Design review of an antibody Fv against an Algoriphagus cupin domain-containing protein

Target, a cupin domain-containing protein from Algoriphagus: MHLNSNFTENKPLQTKKLFSPTEGSVITIKLEANAEMKEHTTKTPALLLGIVGEVVFENEKGIKEIICQGDYIEIEPDVKHWLLAKTDSNLILIK

Starting Fv, numbered sequentially along each chain: VH: EVQLVQSGAEVKKPGSSVKVSCKASGGDFSDYYINWVRQAPGQGLEWMGGIRVKYGTTNYAQKFQGRVTITADESTSTAYMELSSLRSEDTAVYFCAREDGPLILNFDIWGQGTMVTVSS VL: QSVLTQPPSASGTPGLRVTISCSGSSSNIGRYTVNWYQHLPGTAPKLLIHSNNKRPSGVPDRFSGSKSGTSASLAISGLQSEDEADYYCAALINSRADLVFGGGTKLTVL

Structure prediction before any mutation:
């Protein structure tokens, strides 16, 4: 989902709560082209936000989403997932 | 060293189904993503869908959603594509292809193609 | 009709340079990388370019790819008779990883 999809009005300022973290951590992720973050799980819900590049998010339940600049996905706890970067990429993980 | 070998040509009646096989050799089949691409006579290439073998998880092109089923059998290192409710416009060469790693639809290894003819 | 538009044909002279265009939109080429495939009649397609401008091992450096805005281009320098083939661009069209090929360009070497 893209950040802009949260806003439907034509106003100069709009806000929406995107995610309520349970651990209070914000983690930066750097992936070089063709690099992967291998299969793992999280204990708590997390939000993954794309900043630069093109990254494939996939999980064992069949979710396959492409994360580019301004895209995000919520990560389901206890479900195996992995990342693979097609290009040099930067992401933020909030949990 | 990785090779994909497909089943032979088929002739089918409209309204029936076809199941094309794609047998892999070399490498570790459970690590593969296998995709299916077709080409009708005089037409371009068309992506149909793919499977991650390890989890059996599939992704289908919207056009084929509901008519295509892609499966894999790890014991025989073989992927399958089944297309149902066949029509004459489904006449095409069907290719299987491996994604280069768990990646973004980069098809580096291809099968030889399987001709499927749908005629009455 | 593909959402990725290619000229249906192109021609070039041996030894010279030819380009093949691929036009899309902000929702596909403007967001996602472009691949190029070569398809010789009677064979399987072959990956020429991935990630806009990267060549897989075994692809000659006379093949190059580029992308600007919502358009991509394949260039072939030092054109040879064996380059006569069909050429397809390909890109994702949404975040669900739906792939589309362009309509294809038949290249003739004169």
């Amino acid at each position: 989902m893209h950040l802009n999809s949260n806003f439907t009005e034509n106003k100069p300022l709009q806000t929406k709560k995107l995610f309520s973290p349970t651990e209070g951590s914000v983690i930066t992720i750097k992936l070089e082209a063709n690099a992967e973050m291998k299969e793992h799980t999280t204990k708590t819900p997390a939000l993954l936000l794309g900043i630069v590049g093109e990254v494939v998010f996939e999980n064992e339940k069949g979710i396959k989403e492409i994360i580019c600049q301004g895209d995000y996905i919520e990560i389901e706890p206890d479900v195996k997932h992995w990342l693979l970067a097609k290009t040099d990429s930067n992401l933020i993980l909030i949990k | 060293e990785v090779q994909l070998v497909q089943s032979g040509a088929e002739v089918k009646k409209p309204g029936s189904s076809v199941k094309v096989s794609c047998k892999a050799s070399g490498g570790d089949f459970s690590d593969y993503y296998i995709n299916w691409v077709r080409q009708a006579p005089g037409q371009g290439l068309e992506w149909m869908g793919g499977i991650r073998v390890k989890y059996g998880t599939t992704n289908y092109a919207q056009k084929f959603q509901g008519r295509v089923t892609i499966t894999a059998d790890e014991s025989t290192s073989t992927a399958y594509m089944e297309l149902s409710s066949l029509r004459s416009e489904d006449t095409a060469v069907y290719f299987c292809a491996r994604e280069d790693g768990p990646l973004i639809l980069n098809f580096d290894i291809w099968g030889q193609g399987t001709m499927v003819t749908v005629s009455s | 009709q593909s959402v990725l538009t290619q000229p249906p044909s192109a021609s070039g002279t041996p030894g010279l340079r030819v380009t093949i265009s691929c036009s899309g939109s902000s929702s596909n080429i403007g967001r996602y990388t472009v691949n190029w495939y070569q398809h010789l009649p009677g064979t399987a397609p072959k990956l020429l370019i991935h990630s806009n401008n990267k060549r897989p091992s075994g692809v000659p450096d006379r093949f190059s790819g580029s992308k600007s805005g919502t358009s991509a281009s394949l260039a072939i320098s030092g054109l040879q008779s064996e380059d006569e083939a069909d050429y397809y661009c390909a890109a994702l069209i949404n975040s669900r990883a739906d792939l589309v090929f362009g309509g294809g360009t038949k290249l003739t070497v004169l």

Every structure and binding outcome here comes from computation, not experiment.

1. VH Y33F with VL Y32D and N35D versus the template (the best design so far, here the starting Fv): a large predicted advantage to the template. The mutant has no reliable pose. Phenylalanine lacks the hydroxyl available to VH Y33 for hydrogen bonds with target E58 and W82. VL Y32 rests against target E54, I66 and C68, where aspartate could cost packing and add repulsion, while VL N35 only grazes target K86. No single edit can be blamed.

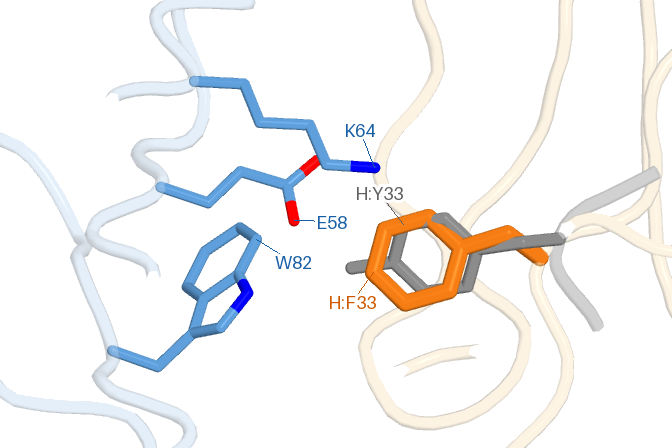
VH Y33F near target E58, K64 and W82, with the old side chain gray, the new one orange and target residues blue. Only one of the repeated predictions is pictured each time, with dashes for its possible hydrogen bonds; the description keeps to bonds found in a majority of the models.

2. As long as VH K54R, Y55H and P102A are included, the binder is predicted to fall far short of the template. Before the edits, VH K54 forms a salt bridge with target E39, VH Y55 hydrogen-bonds to E39 and lies against target E60 and W82, and VH P102 covers target L84. The mutant cannot be placed with confidence. Since arginine keeps the charge, altered shape and packing are plausible causes.

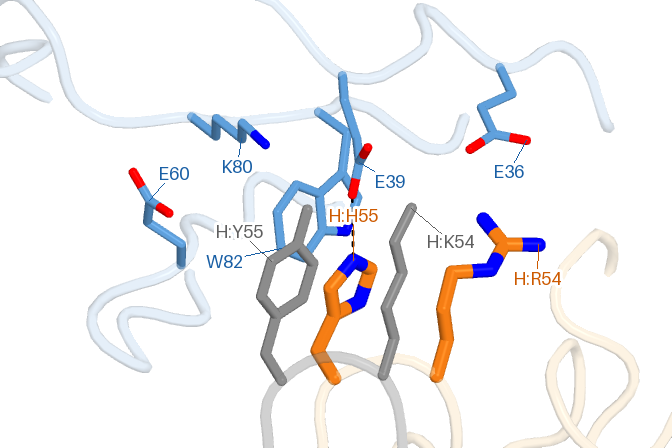
VH Y55H and K54R with target E36, E39, E60, K80 and W82.

3. For the VL T33F mutant, we'd expect binding to be much weaker than the template's. The threonine hydrogen-bonds to target E54 and K86, and its backbone also bonds to E54. No dependable pose emerges with phenylalanine, whose ring has no hydroxyl and is probably too bulky for this polar spot.

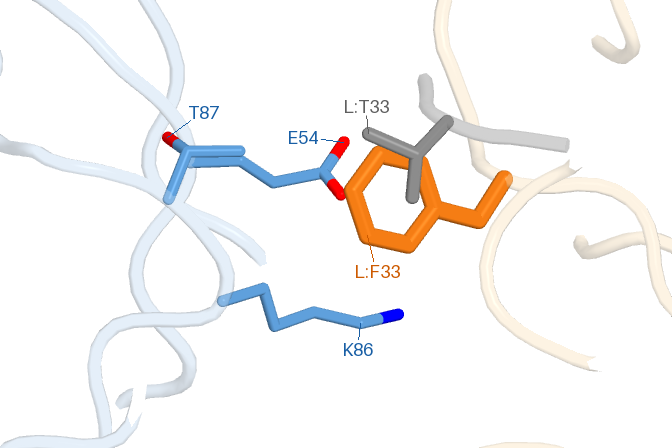
VL T33F beside target E54, K86 and T87.

4. The binder is changed by VH E99R and VL N35R. What follows for predicted binding is severe impairment. In the template, VH E99 pairs with target K64 and VL N35 lies at the edge of target K86. Both edits would put a positive charge near a lysine, so repulsion may be why the mutant finds no convincing pose.

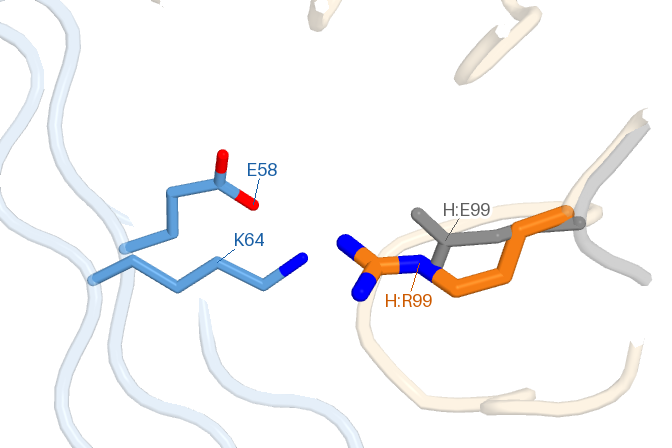
VH E99R laid onto the template's pose, with target E58 and K64.

5. The VH K54H and I104K form of the binder is modelled to grip the target far less tightly. Its position on the target is uncertain. Mostly neutral histidine is unlikely to keep the lysine's salt bridge to target E39, and VH I104K brings a charge to a hydrophobic contact with target V56. Either edit could be responsible.

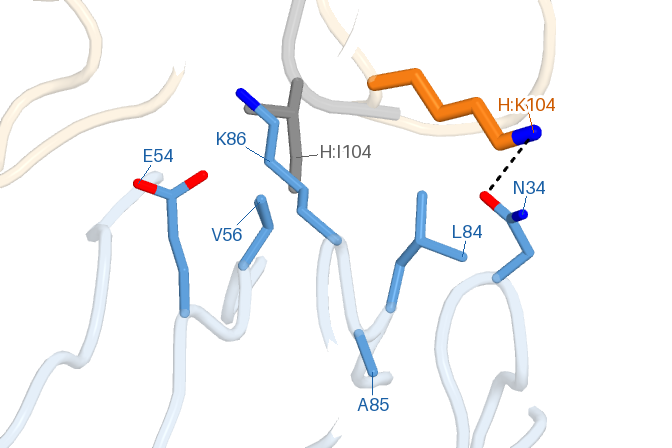
VH I104K among target N34, E54, V56, L84, A85 and K86.

6. The VH Y32L and N106D mutant gains predicted affinity. Where asparagine only brushes target K86, aspartate forms a salt bridge. The VH I104 backbone also gains a hydrogen bond to K86, and VL R31 gains one to the target Q69 backbone, while VH Y55 loses its packing against target E39. VH position 32 has no steady target contact before or after, so the aspartate is the likelier contributor, though it is not tested alone. Both edits enter the template.

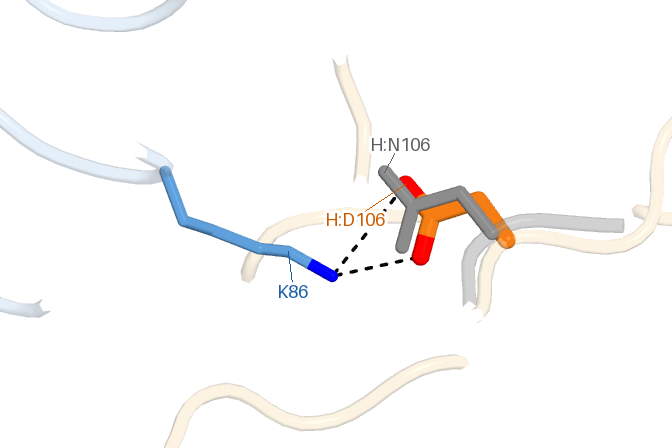
VH N106D beside target K86.

7. VH G101R with VL H50E versus the template: the predicted advantage goes to the template. The glycine hardly reaches target L84, whereas arginine forms a salt bridge with target E36, and VH R52 gains another with target E58. VL position 50, in the framework, makes no steady target contact in either form. These contacts do not explain the loss.

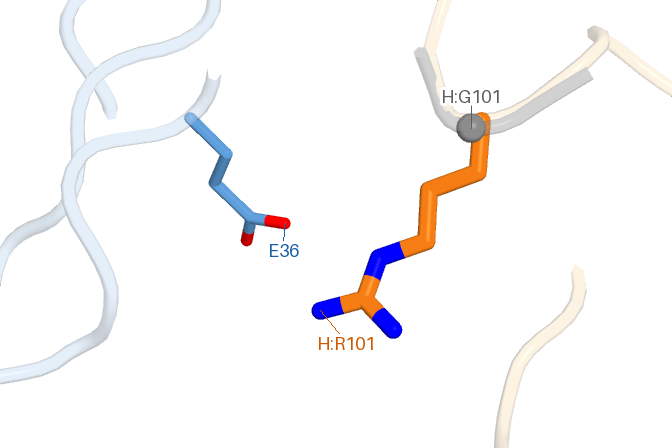
VH G101R beside target E36.

8. As long as VL R31H is included, the binder is expected to underperform the template. Arginine forms a salt bridge with target D71 and a hydrogen bond to the target Q69 backbone. Histidine instead leans on target C68 and D71 and hydrogen-bonds to the latter. New hydrogen bonds from VL T33 to target E54 and VL N35 to target K86 apparently cannot make up for the lost charge and reach.

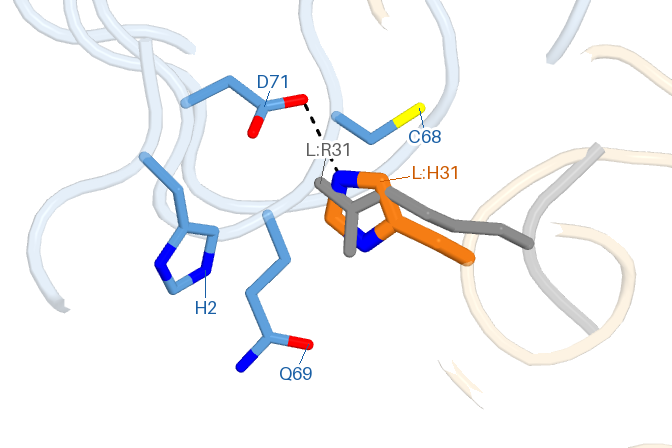
VL R31H with target H2, C68, Q69 and D71.

9. For the VH G101E mutant, we'd expect much weaker binding than the template's. Glutamate packs against target L84, which glycine scarcely meets, but its carboxylate sits close to target E36. Repulsion between the two acids probably outweighs the added packing.

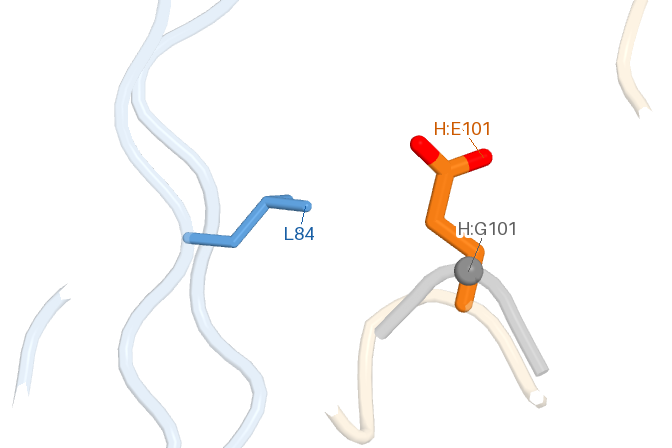
VH G101E beside target L84.

10. The binder is changed by VH N59D, VH D106E and VL S51A. A large impairment of predicted binding follows. VH E106 keeps the salt bridge to target K86 and adds packing, VH position 59 stays at the margin of target K64, and VL position 51 loses a faint contact with K86. VH R52 even gains a salt bridge to target E58. The contacts offer no clear reason for such a drop.

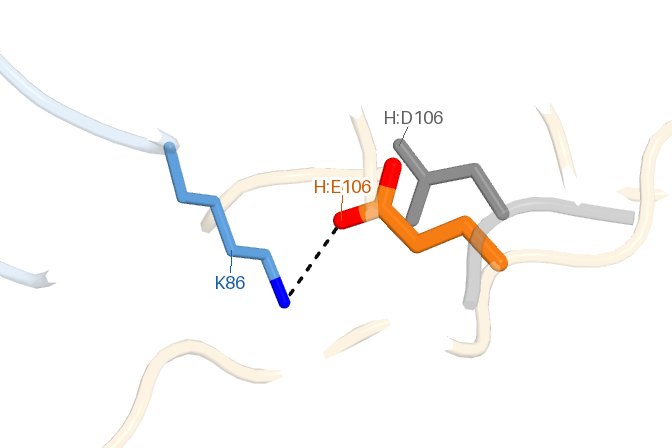
VH D106E beside target K86.

11. The VH R52Y form is predicted to grip the target about as tightly as the template. Both side chains lie against target W82, which suggests that a ring and a flat guanidinium group serve similarly here. The template keeps its arginine.

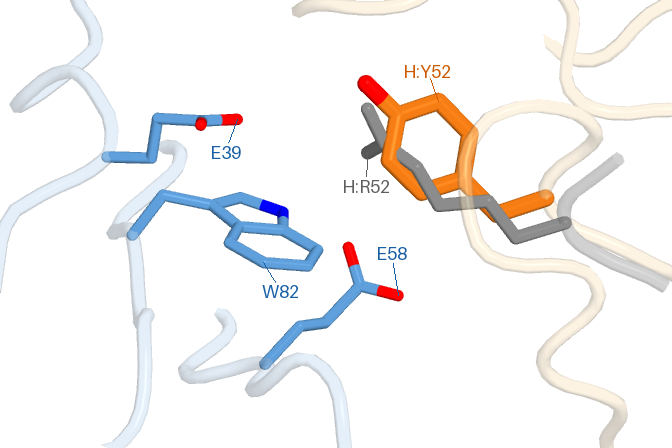
VH R52Y with target E39, E58 and W82.

12. The VH G101R, L103N and I104P mutant gains computed affinity. VH R101 again pairs with target E36, and VH N103, like the leucine, only skims target N34. VH P104 preserves the isoleucine's packing against target V56, L84 and K86 and the backbone hydrogen bond to K86, while VL R31 adds contact with target C68. Proline may steady the loop and let the salt bridge pay off, or VL H50E may mask that benefit in mutant 7; neither idea is tested separately. All three edits enter the template.

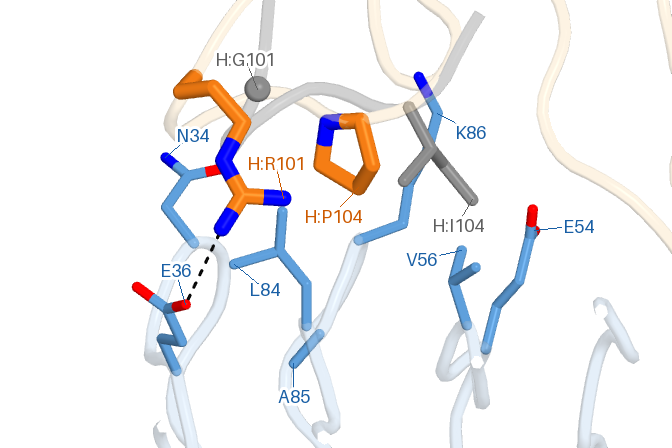
VH I104P and G101R with target N34, E36, V56, L84 and K86.

13. VH Y55R, VH N59E and VL R31H versus the template: a large predicted advantage to the template. No trustworthy pose results. The edits remove the VH tyrosine that engages target E39, E60 and W82 and the VL arginine that engages target C68, Q69 and D71, whereas VH N59 is only marginally near target K64. VL R31H is unfavorable alone in mutant 8 and probably accounts for part of the loss.

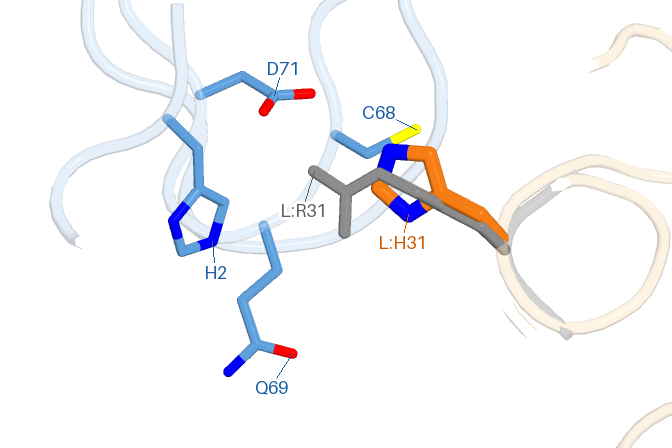
VL R31H laid onto the template's pose, with target H2, C68, Q69 and D71.

14. With VH R101T, VL R31P and VL R96Q included, the binder is expected to trail the template by a wide margin. VH T101 gives up the salt bridge to target E36 and just grazes target L84. VL P31 loses the bonds to target Q69 and D71, and neighboring VL Y32 no longer packs against target E54. VL position 96 remains peripheral to target K64 and E65. The two missing salt bridges are a likely cause.

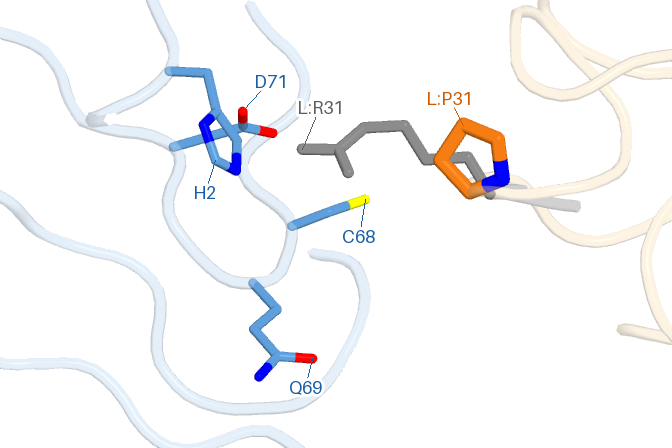
VL R31P with target H2, C68, Q69 and D71.

15. For the VL S51V mutant, we'd expect binding to be stronger than the template's. Serine lightly touches target K86, and valine lightly touches both K86 and T87. VL T33 gains a hydrogen bond to target K86, but that lysine loses its salt bridge to VH D106 and its bond to the VH P104 backbone. This exchange does not clearly explain the gain. The edit enters the template.

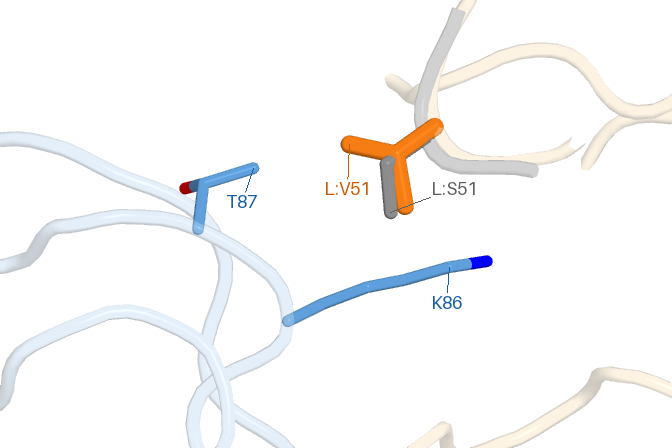
VL S51V beside target K86 and T87.

16. The binder is changed by VL R31S and T33I. What follows is a steep fall in predicted binding. The mutant has no well-defined pose. Serine lacks the length and charge that arginine uses at target Q69 and D71, and isoleucine lacks threonine's hydroxyl for target K86. Both fit the earlier losses at these positions, and neither edit is kept.

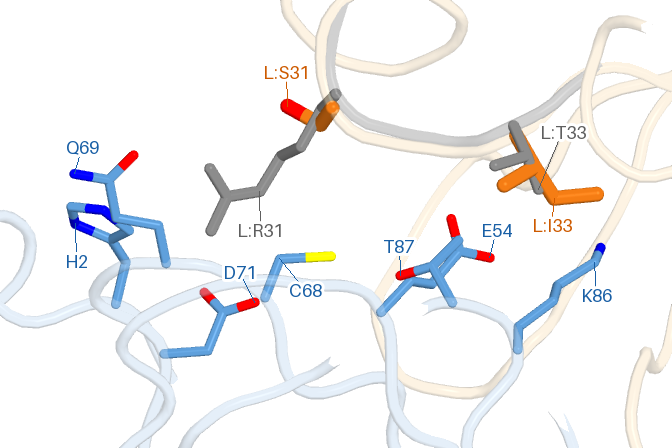
VL R31S and T33I laid onto the template's pose, with target E54, C68, Q69, D71 and K86.

The best design overall is mutant 15, which carries VH Y32L, G101R, L103N, I104P and N106D, plus VL S51V. It is predicted to bind far better than the starting Fv, with a confidently modelled interface.

Final Fv: VH: EVQLVQSGAEVKKPGSSVKVSCKASGGDFSDLYINWVRQAPGQGLEWMGGIRVKYGTTNYAQKFQGRVTITADESTSTAYMELSSLRSEDTAVYFCAREDRPNPLDFDIWGQGTMVTVSS VL: QSVLTQPPSASGTPGLRVTISCSGSSSNIGRYTVNWYQHLPGTAPKLLIHVNNKRPSGVPDRFSGSKSGTSASLAISGLQSEDEADYYCAALINSRADLVFGGGTKLTVL

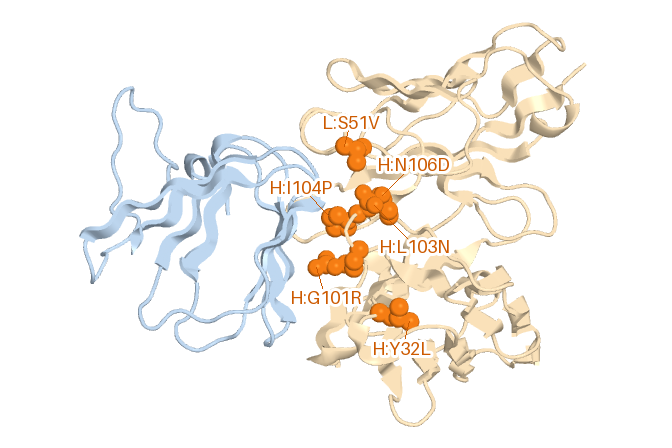
The whole final complex, with the target pale blue, the binder pale orange and side chains that differ from the start as orange spheres.

The predictions favor a binder that answers this target's charges locally: arginine at VL 31 for target D71, arginine at VH 101 for target E36, lysine at VH 54 for target E39, and glutamate at VH 99 for target K64. Of these, only VL R31 is shown to be preferable by a single edit. A small polar residue, threonine, suits VL 33 beside target E54 and K86, and valine is favored over serine at VL 51. VH D106 belongs to an improved pair of edits, but its salt bridge does not persist.

They also favor keeping the packing around those charges. VH Y33 and Y55 gather at target W82, along with arginine or tyrosine at VH 52. VH P104 covers target V56 and L84, and VL Y32 covers target I66 and C68. In the final model, VH P102 and N103 hydrogen-bond to target N34, while VL L92, S95 and A97, none of them edited, hold the target strand from K64 to I66.

The predictions argue against an acid at VH 101, a bulky ring at VL 33 and histidine at VL 31. On the weaker evidence of combined edits, they also discourage positive charge at VH 99 or 104 and replacing the interface tyrosines.